The target is interleukin-18-binding protein isoform X1 from Spea bombifrons, possibly a single domain of it.

Target sequence: MPVAQPASSWSGQGRLGNFYLYVLLIAYSCIGPHVEALKDQPKILYPENHTTITVDREKDFKLSCIAESTWPRFNIVYWLADNNFIENAFPDERVREVPETRNNSHSTTARVATSLVFSEIKPADLNTNFTCVIADPSGVDITHVTLKKPCPAEEVAE

Starting minibinder sequence: QNFSKEQAKMLKKKMYKQFKERLKEDDDKEVTEEDIEIFLEFVEIHVEVPDDKDEWIEELRKLQ

Computed backbone of the complex, before any changes:
């Protein structure tokens, strides 16, 4: 703690010495929380970085990304496949990025989500590094995701 | 990671499209000059585009 609070305060010892620091902290807190809320970094809430997700169906598999931003109007969440935009990696639209959902009607913090929908899973998808990105004016957060097949018994049941 | 010029153009397009869609969702909210400034800064931070701000400002003002 910086001794920016005055060493010559009227009883800098004990609680009275901290009175001036306390008053300054209260004033700063009234302004500071407002400023700090506008500067928080964006964060991906799900999936956890480097998660391997089991494909539980061959058709219409959905891979979701959920993020939050302190910039309700100015953020973007999107997926990449091996560092390519989904539209470019899958021009046949076998894998599509669905429109975002956003929940921020009554808050300075937005929760935003987007998903990949696989009309069909192909072997190459199991070797692809999928990346979710959330960006806003304060920064960026990234999560890498890979896919795997279920156990052979589950694969046979399909 | 570093985007190619084509990837940067794609991300700018995605950001602009989403900005427009959110303005529709936010009901009666208008686009202010401050909103335009914040959006342009948001784009510049993430895409590192050459200075074509005047063209972008004209496009954004059409949303007003």
């Amino acid at each position: 703690m910086p001794v920016a609070q005055p060493a010559s305060s009227w009883s800098g010892q004990g609680r009275l010495g901290n009175f001036y620091l306390y008053v300054l902290l209260i004033a700063y807190s009234c302004i500071g929380p407002h400023v700090e809320a506008l500067k928080d970094q964006p964060k991906i809430l799900y999936p956890e970085n480097h998660t391997t997700i089991t494909v539980d169906r061959e058709k219409d598999f959905k891979l979701s990304c959920i993020a939050e931003s302190t910039w309700p109007r100015f953020n973007i969440v999107y997926w990449l496949a091996d560092n390519n935009f989904i539209e470019n990696a899958f021009p046949d639209e076998r894998v599509r990025e669905v429109p975002e959902t956003r929940n921020n009607s009554h808050s300075t913090t937005a929760r935003v989500a987007t998903s990949l929908v696989f009309s069909e899973i192909k072997p190459a998808d199991l070797n692809t590094n999928f990346t979710c990105v959330i960006a806003d004016p304060s920064g960026v957060d990234i999560t890498h995701v890979t896919l795997k097949k279920p156990c052979p018994a589950e694969e046979v049941a399909e | 990671q570093n985007f190619s010029k084509e990837q940067a153009k794609m991300l700018k397009k995605k950001m602009y499209k989403q900005f427009k869609e959110r303005l529709k969702e936010d009901d009666d909210k208008e686009v202010t000059e401050e909103d335009i400034e914040i959006f342009l800064e948001f784009v510049e931070i993430h895409v590192e585009v050459p200075d074509d701000k005047d063209e972008w400002i004209e496009e954004l003002r059409k949303l007003q």

All structures and effects described here come from computed predictions of the interface, not from measurements.

What does I38S, in the binder's second helix, do to the starting design?

Result: It is predicted to be damaging and is dropped. Ile38 rests against the target's Trp71 and Phe74, whereas serine reaches only Phe74, and the binder shifts. A small polar side chain probably offers these aromatic rings too little nonpolar surface.

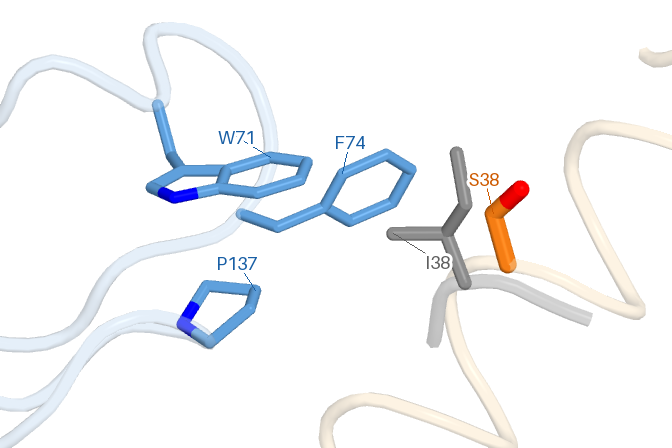
I38S near the target's Trp71, Phe74 and Pro137, with the old side chain gray, the new one orange and target residues blue. Here and below, any dashes link polar atoms that lie close in one sampled model; only those that persist from model to model count as bonds in the text.

How does L11N, in the first helix, fare?

Result: It comes out far behind in the prediction, so the starting design remains the running best. Leu11 lies against the target's Tyr78 and Phe85, and with asparagine the model cannot place the binder reliably. The likely cost is pressing a polar amide against an aromatic patch.

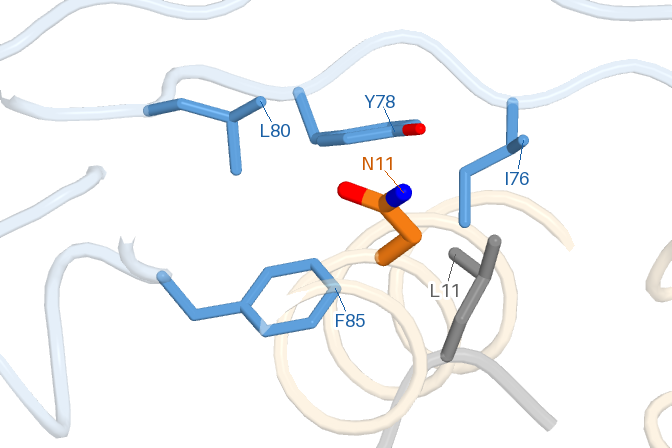
L11N laid onto the earlier design's pose, near the target's Ile76, Tyr78, Leu80 and Phe85.

What follows from D26E, in the loop between those helices?

Result: The edit is predicted to be tolerated, but with no gain it is not kept. Asp26 forms a salt bridge with the target's Arg102, and the longer glutamate reaches both Arg102 and Arg73. An extra charge pair need not help, perhaps because water competes for it.

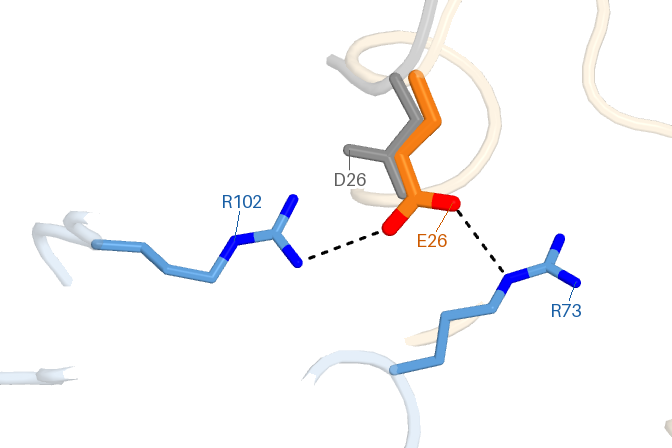
D26E with the target's Arg73 and Arg102.

And K29R, further along that loop?

Result: This candidate comes out behind in the prediction and is discarded. Lys29 only grazes the target's Arg73, while arginine brings its positive charge near that residue, so repulsion is plausible. Contacts also change elsewhere: the binder's Phe19 and Leu23 meet Arg73, but its Asp35 leaves the target's Phe74.

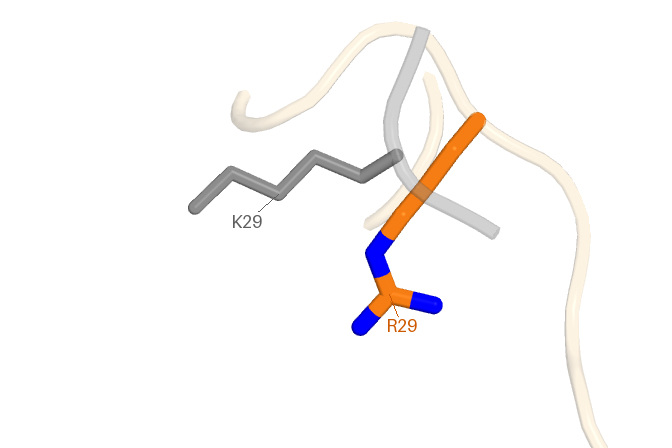
K29R, with the old binder laid onto the new pose and no target residue close enough to draw.

What happens with Q18H/R22H/I38K, spread over the first two helices?

Result: The trio is predicted to be severely damaging and is dropped. No dependable complex emerges. Before the edits, Gln18 hydrogen-bonds to the target's Glu100, Arg22 engages Asn75 and Glu100, and Ile38 covers Trp71 and Phe74. Disturbing both polar and nonpolar contacts may be too much, but no single edit can be blamed.

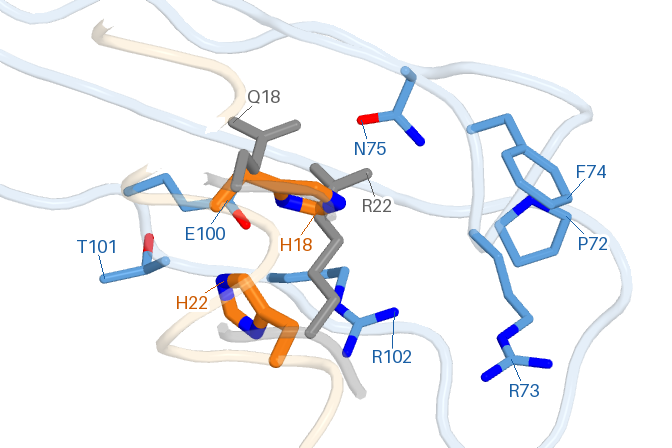
R22H and Q18H laid onto the earlier design's pose, near the target's Arg73, Asn75, Glu100 and Arg102.

Where does R22N, late in the first helix, leave the design?

Result: It comes out ahead in the prediction and becomes the running best. Arg22 bonds to the target's Asn75 and pairs with Glu100, but also sits near the positive Arg102. Asparagine instead hydrogen-bonds to Arg102 and to the backbone of Arg73, against which it rests. A short neutral amide seems to fit this arginine-rich loop region while avoiding repulsion.

The binder also repositions, bringing its Phe19 and Leu23 against Arg73 and giving up salt bridges to the target's Glu97 and Arg102. Those two new contacts appear with K29R as well, so they are unlikely to explain the gain alone.

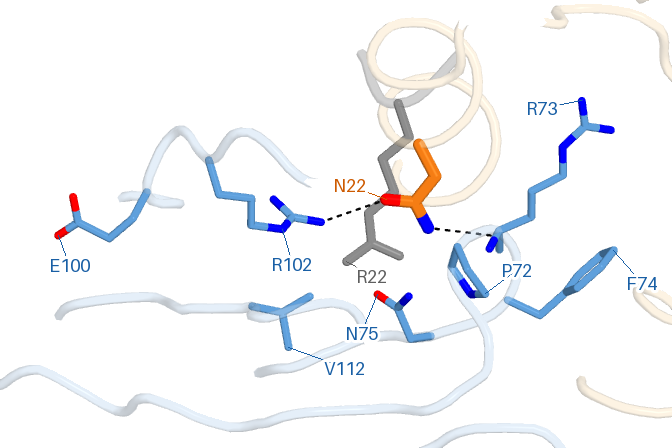
R22N among the target's Arg73, Phe74, Asn75, Glu100 and Arg102.

With Asn22 in place, what comes of A8R/M10F/V47A, two edits in the first helix and one after the second?

Result: The set is predicted to be advantageous, and all three edits enter the running best. Binder positions 8 and 47 make no lasting target contact before or after. Met10 touches the target's Phe85, Glu87 and Asn88, and phenylalanine keeps the first two, possibly benefiting from ring-to-ring contact. Elsewhere, the binder's Asn2, Phe3 and Lys14 gain contacts with the target's Asn83, Leu80 and Tyr78, respectively, while its Ile45 leaves Pro137. The credit belongs to the group, since no edit is tested alone.

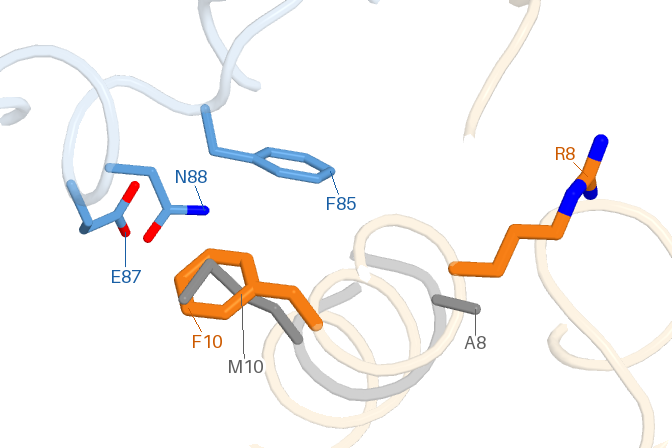
M10F and A8R, with the target's Phe85, Glu87 and Asn88.

What does N2M do at the binder's N-terminus?

Result: It falls far behind the running best in the prediction and is rejected. Asn2 makes a backbone hydrogen bond to the target's Asn83, which methionine merely brushes. The binder moves, and its distant Asn22 and Lys29 lose bonds to Asn75 and Arg73 on the target. Asparagine may favor a local backbone shape that helps seat the whole binder.

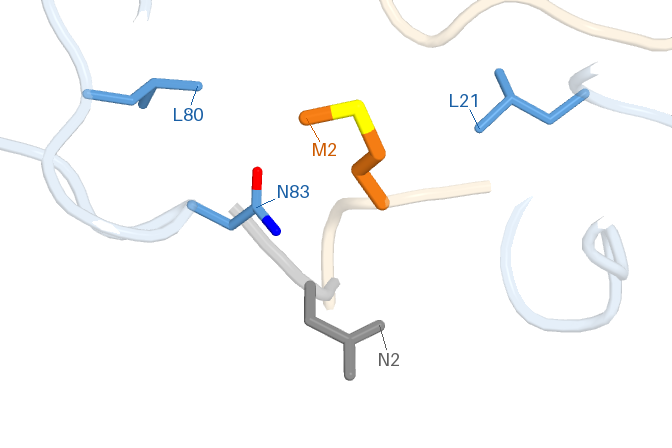
N2M, with the old binder laid onto the new pose, near the target's Leu21, Leu80 and Asn83.

How does the first helix take L11F?

Result: The prediction comes out level, and leucine stays. Phenylalanine keeps leucine's contacts with the target's Tyr78 and Phe85 and adds Ile76, while the binder's Met15 loses Ile76 and its Gln7 trades Phe85 for a bond to Asn84. Taken with L11N, this suggests that position 11 needs nonpolar bulk, with some freedom of shape.

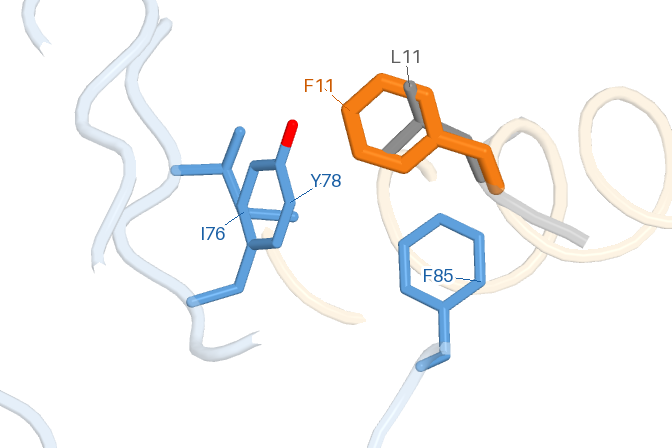
L11F against the target's Ile76, Tyr78 and Phe85.

What about E30P, in the connecting loop?

Result: Proline is predicted to be tolerated, though it is not adopted. Both residues hydrogen-bond to the target's Arg73 through their own backbone. Proline retains the carbonyl that can accept such a bond, which may be why the glutamate side chain is dispensable.

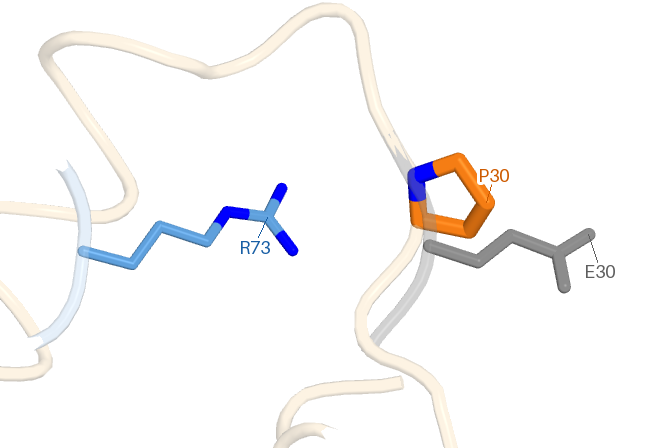
E30P beside the target's Arg73.

What is the effect of F19Q, in the first helix?

Result: The edit is predicted to be damaging, so phenylalanine remains. Phe19 lies against the target's Arg73 and Phe74. Glutamine still touches Phe74 and gains a bond to the Arg73 backbone, but the binder's Asn22, Lys29 and Glu30 all lose their hydrogen bonds to Arg73. The ring probably holds that arginine where its other partners can reach it.

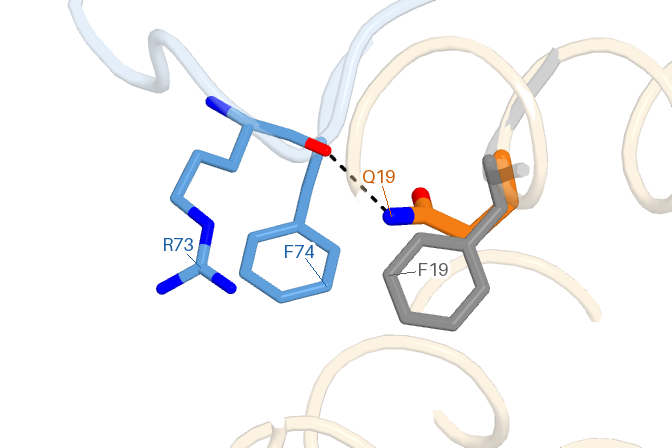
F19Q with the target's Arg73 and Phe74.

How does E25H, at the end of the first helix, compare?

Result: It draws even in the prediction and is not carried forward. Glu25 now only skims the target's Thr101, and histidine leans against Arg102 instead. This position appears to lie on the rim, where a new contact counts for little.

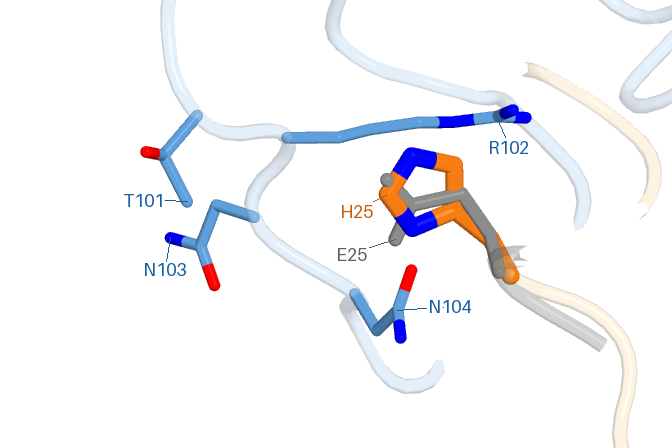
E25H near the target's Thr101, Arg102, Asn103 and Asn104.

What do D26E/K53E/Q64N, in the connecting loop, third helix and tail, do together?

Result: They come out far behind in the prediction and are discarded. The model finds no trustworthy arrangement. In the running best, Asp26 pairs with the target's Arg73, while Lys53 and Gln64 have no stable target partner. D26E alone is tolerated in the starting design, but its surroundings have since changed. The contacts do not reveal which edit is responsible.

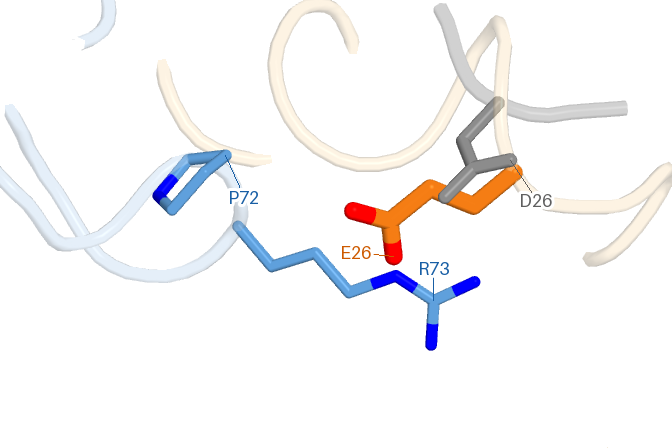
D26E laid onto the earlier design's pose, near the target's Pro72 and Arg73.

And Q1L/L23V/F42Y, at the N-terminus and in the first two helices?

Result: The combination is predicted to be tolerated, leaving the running best unchanged. Leu1 keeps glutamine's contact with the target's Val133 and exchanges Leu80 for Ile142. Val23, like leucine, touches Arg73. Tyr42 retains phenylalanine's contacts with Phe74, Asn75, Asp136 and Pro137, loses Ala135, and bonds to the backbone of Asn75 and Ile76. The site seems able to accommodate a hydroxyl, although the edits could offset one another.

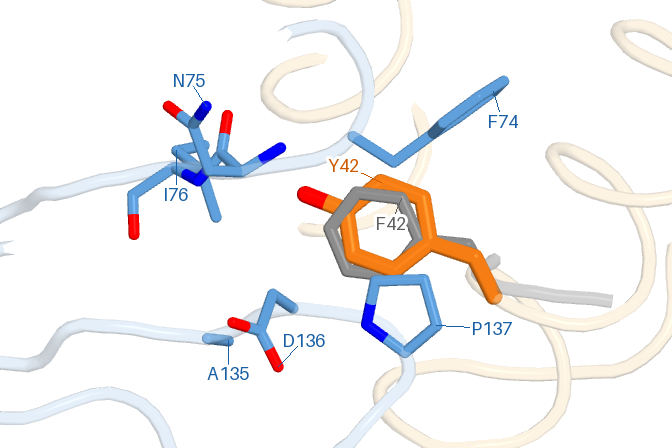
F42Y among the target's Phe74, Asn75, Ile76, Ala135, Asp136 and Pro137.

What happens when N22Q lengthens that side chain by one carbon?

Result: It is predicted to be strongly damaging, and asparagine is retained. In the running best, Asn22 hydrogen-bonds to the backbone of the target's Arg73 and Asn75, whereas glutamine yields no credible docked structure. Both carry a neutral amide, so exact reach probably matters, and removing arginine's charge is unlikely to be the whole story of R22N.

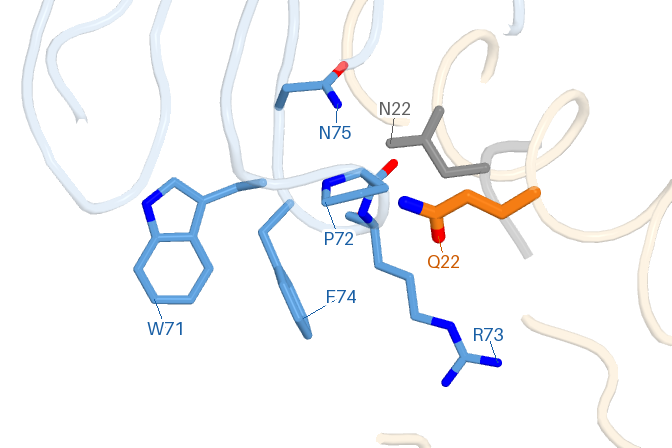
N22Q laid onto the earlier design's pose, near the target's Pro72, Arg73, Phe74 and Asn75.

What does E25L bring to the end of the first helix?

Result: The predicted effect is neutral, and the edit is left out. Where glutamate hardly reaches the target's Thr101, leucine touches Arg102 and makes a backbone hydrogen bond to Asn104. Glutamate, histidine and leucine all fare alike, suggesting a permissive position.

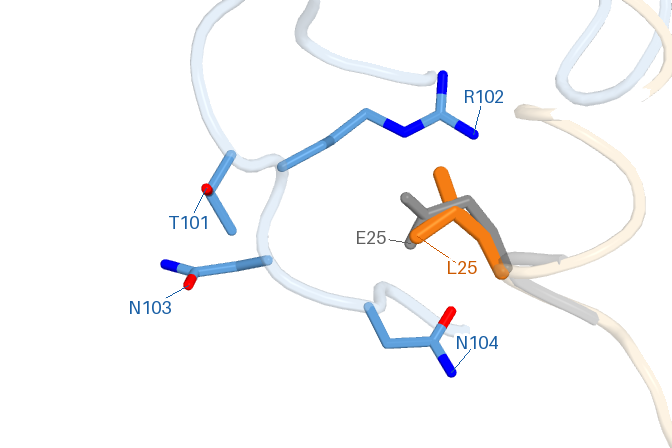
E25L near the target's Thr101, Arg102, Asn103 and Asn104.

How does F10V/V31L/I38T fare, across the first two helices and their loop?

Result: This candidate is predicted to be tolerated but does not replace the running best. Val10 keeps the target's Phe85 and loses Glu87, binder position 31 stays marginal to Arg73, and Thr38 keeps Phe74 but loses Trp71. Neither the ring at position 10 nor the Trp71 contact therefore looks indispensable. Threonine's branched shape may preserve more packing than serine does, or new contacts, such as the binder's Phe3 with the target's Tyr78, may compensate.

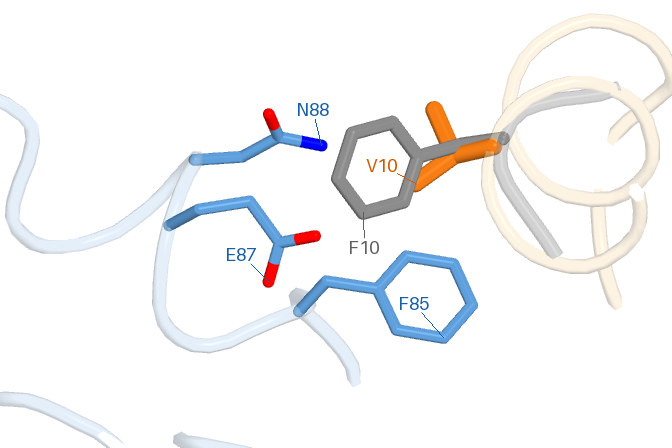
F10V with the target's Phe85, Glu87 and Asn88.

What comes of Q1N/F10S/I38A, at the N-terminus and in the first two helices?

Result: The set comes out behind in the prediction and is dropped. Asn1 gives up glutamine's contacts with the target's Leu80 and Val133, Ser10 keeps only Phe85, and Ala38 only Phe74. The binder's Lys14, Asn22 and Lys29 also lose contacts. Shrinking three side chains plausibly loosens the interface, though their separate shares are unknown.

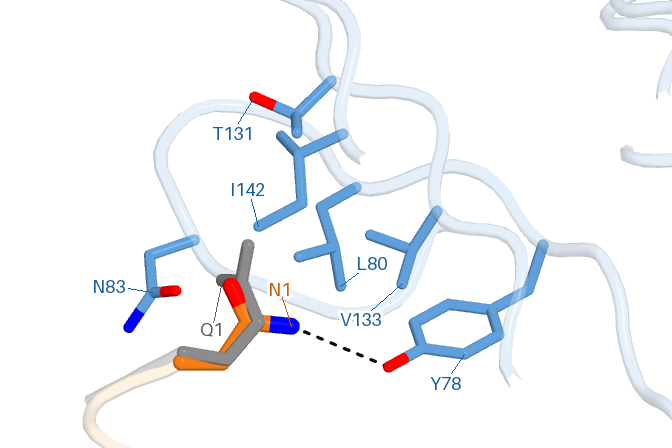
Q1N near the target's Leu80, Asn83, Val133 and Ile142.

The best design overall carries A8R/M10F/R22N/V47A. It comes out far ahead of the start in the prediction, with a confidently modelled interface.

Final sequence: QNFSKEQRKFLKKKMYKQFKENLKEDDDKEVTEEDIEIFLEFVEIHAEVPDDKDEWIEELRKLQ

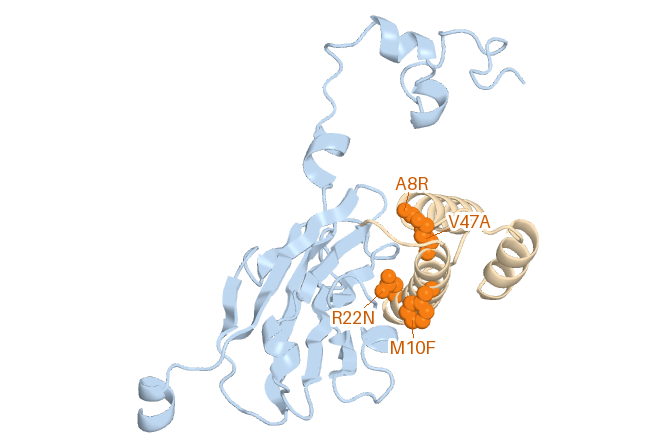
The final complex, with the target pale blue, the binder pale orange and side chains that differ from the start as orange spheres.

What, then, does this target want from a binder? The predictions favor nonpolar cover for two aromatic patches. At the target's Tyr78 and Phe85, that means leucine or phenylalanine at binder position 11, flanked by Phe3 and a nonpolar residue at 10. Around the target's Phe74, it means the binder's Phe19 and Phe39, an aromatic ring at 42 and a branched side chain such as isoleucine at 38.

The favored polar contacts center on the target's Arg73: the binder's short Asn22 bonds to its backbone, Asp26 and Asp35 pair with its charge, and the backbone at 29 and 30 adds hydrogen bonds. Asn2 is worth keeping beside the target's Asn83. The binder's Lys14, paired with Glu87 and Glu97, and His46, bonded to the Asp136 backbone, also contribute contacts but are never varied. Positions 25 and 30 accept quite different side chains.

The predictions disfavor polar amides at binder positions 11 and 19, very small residues at 38, glutamine at 22, methionine at 2, and arginine at 29, close to the target's own Arg73.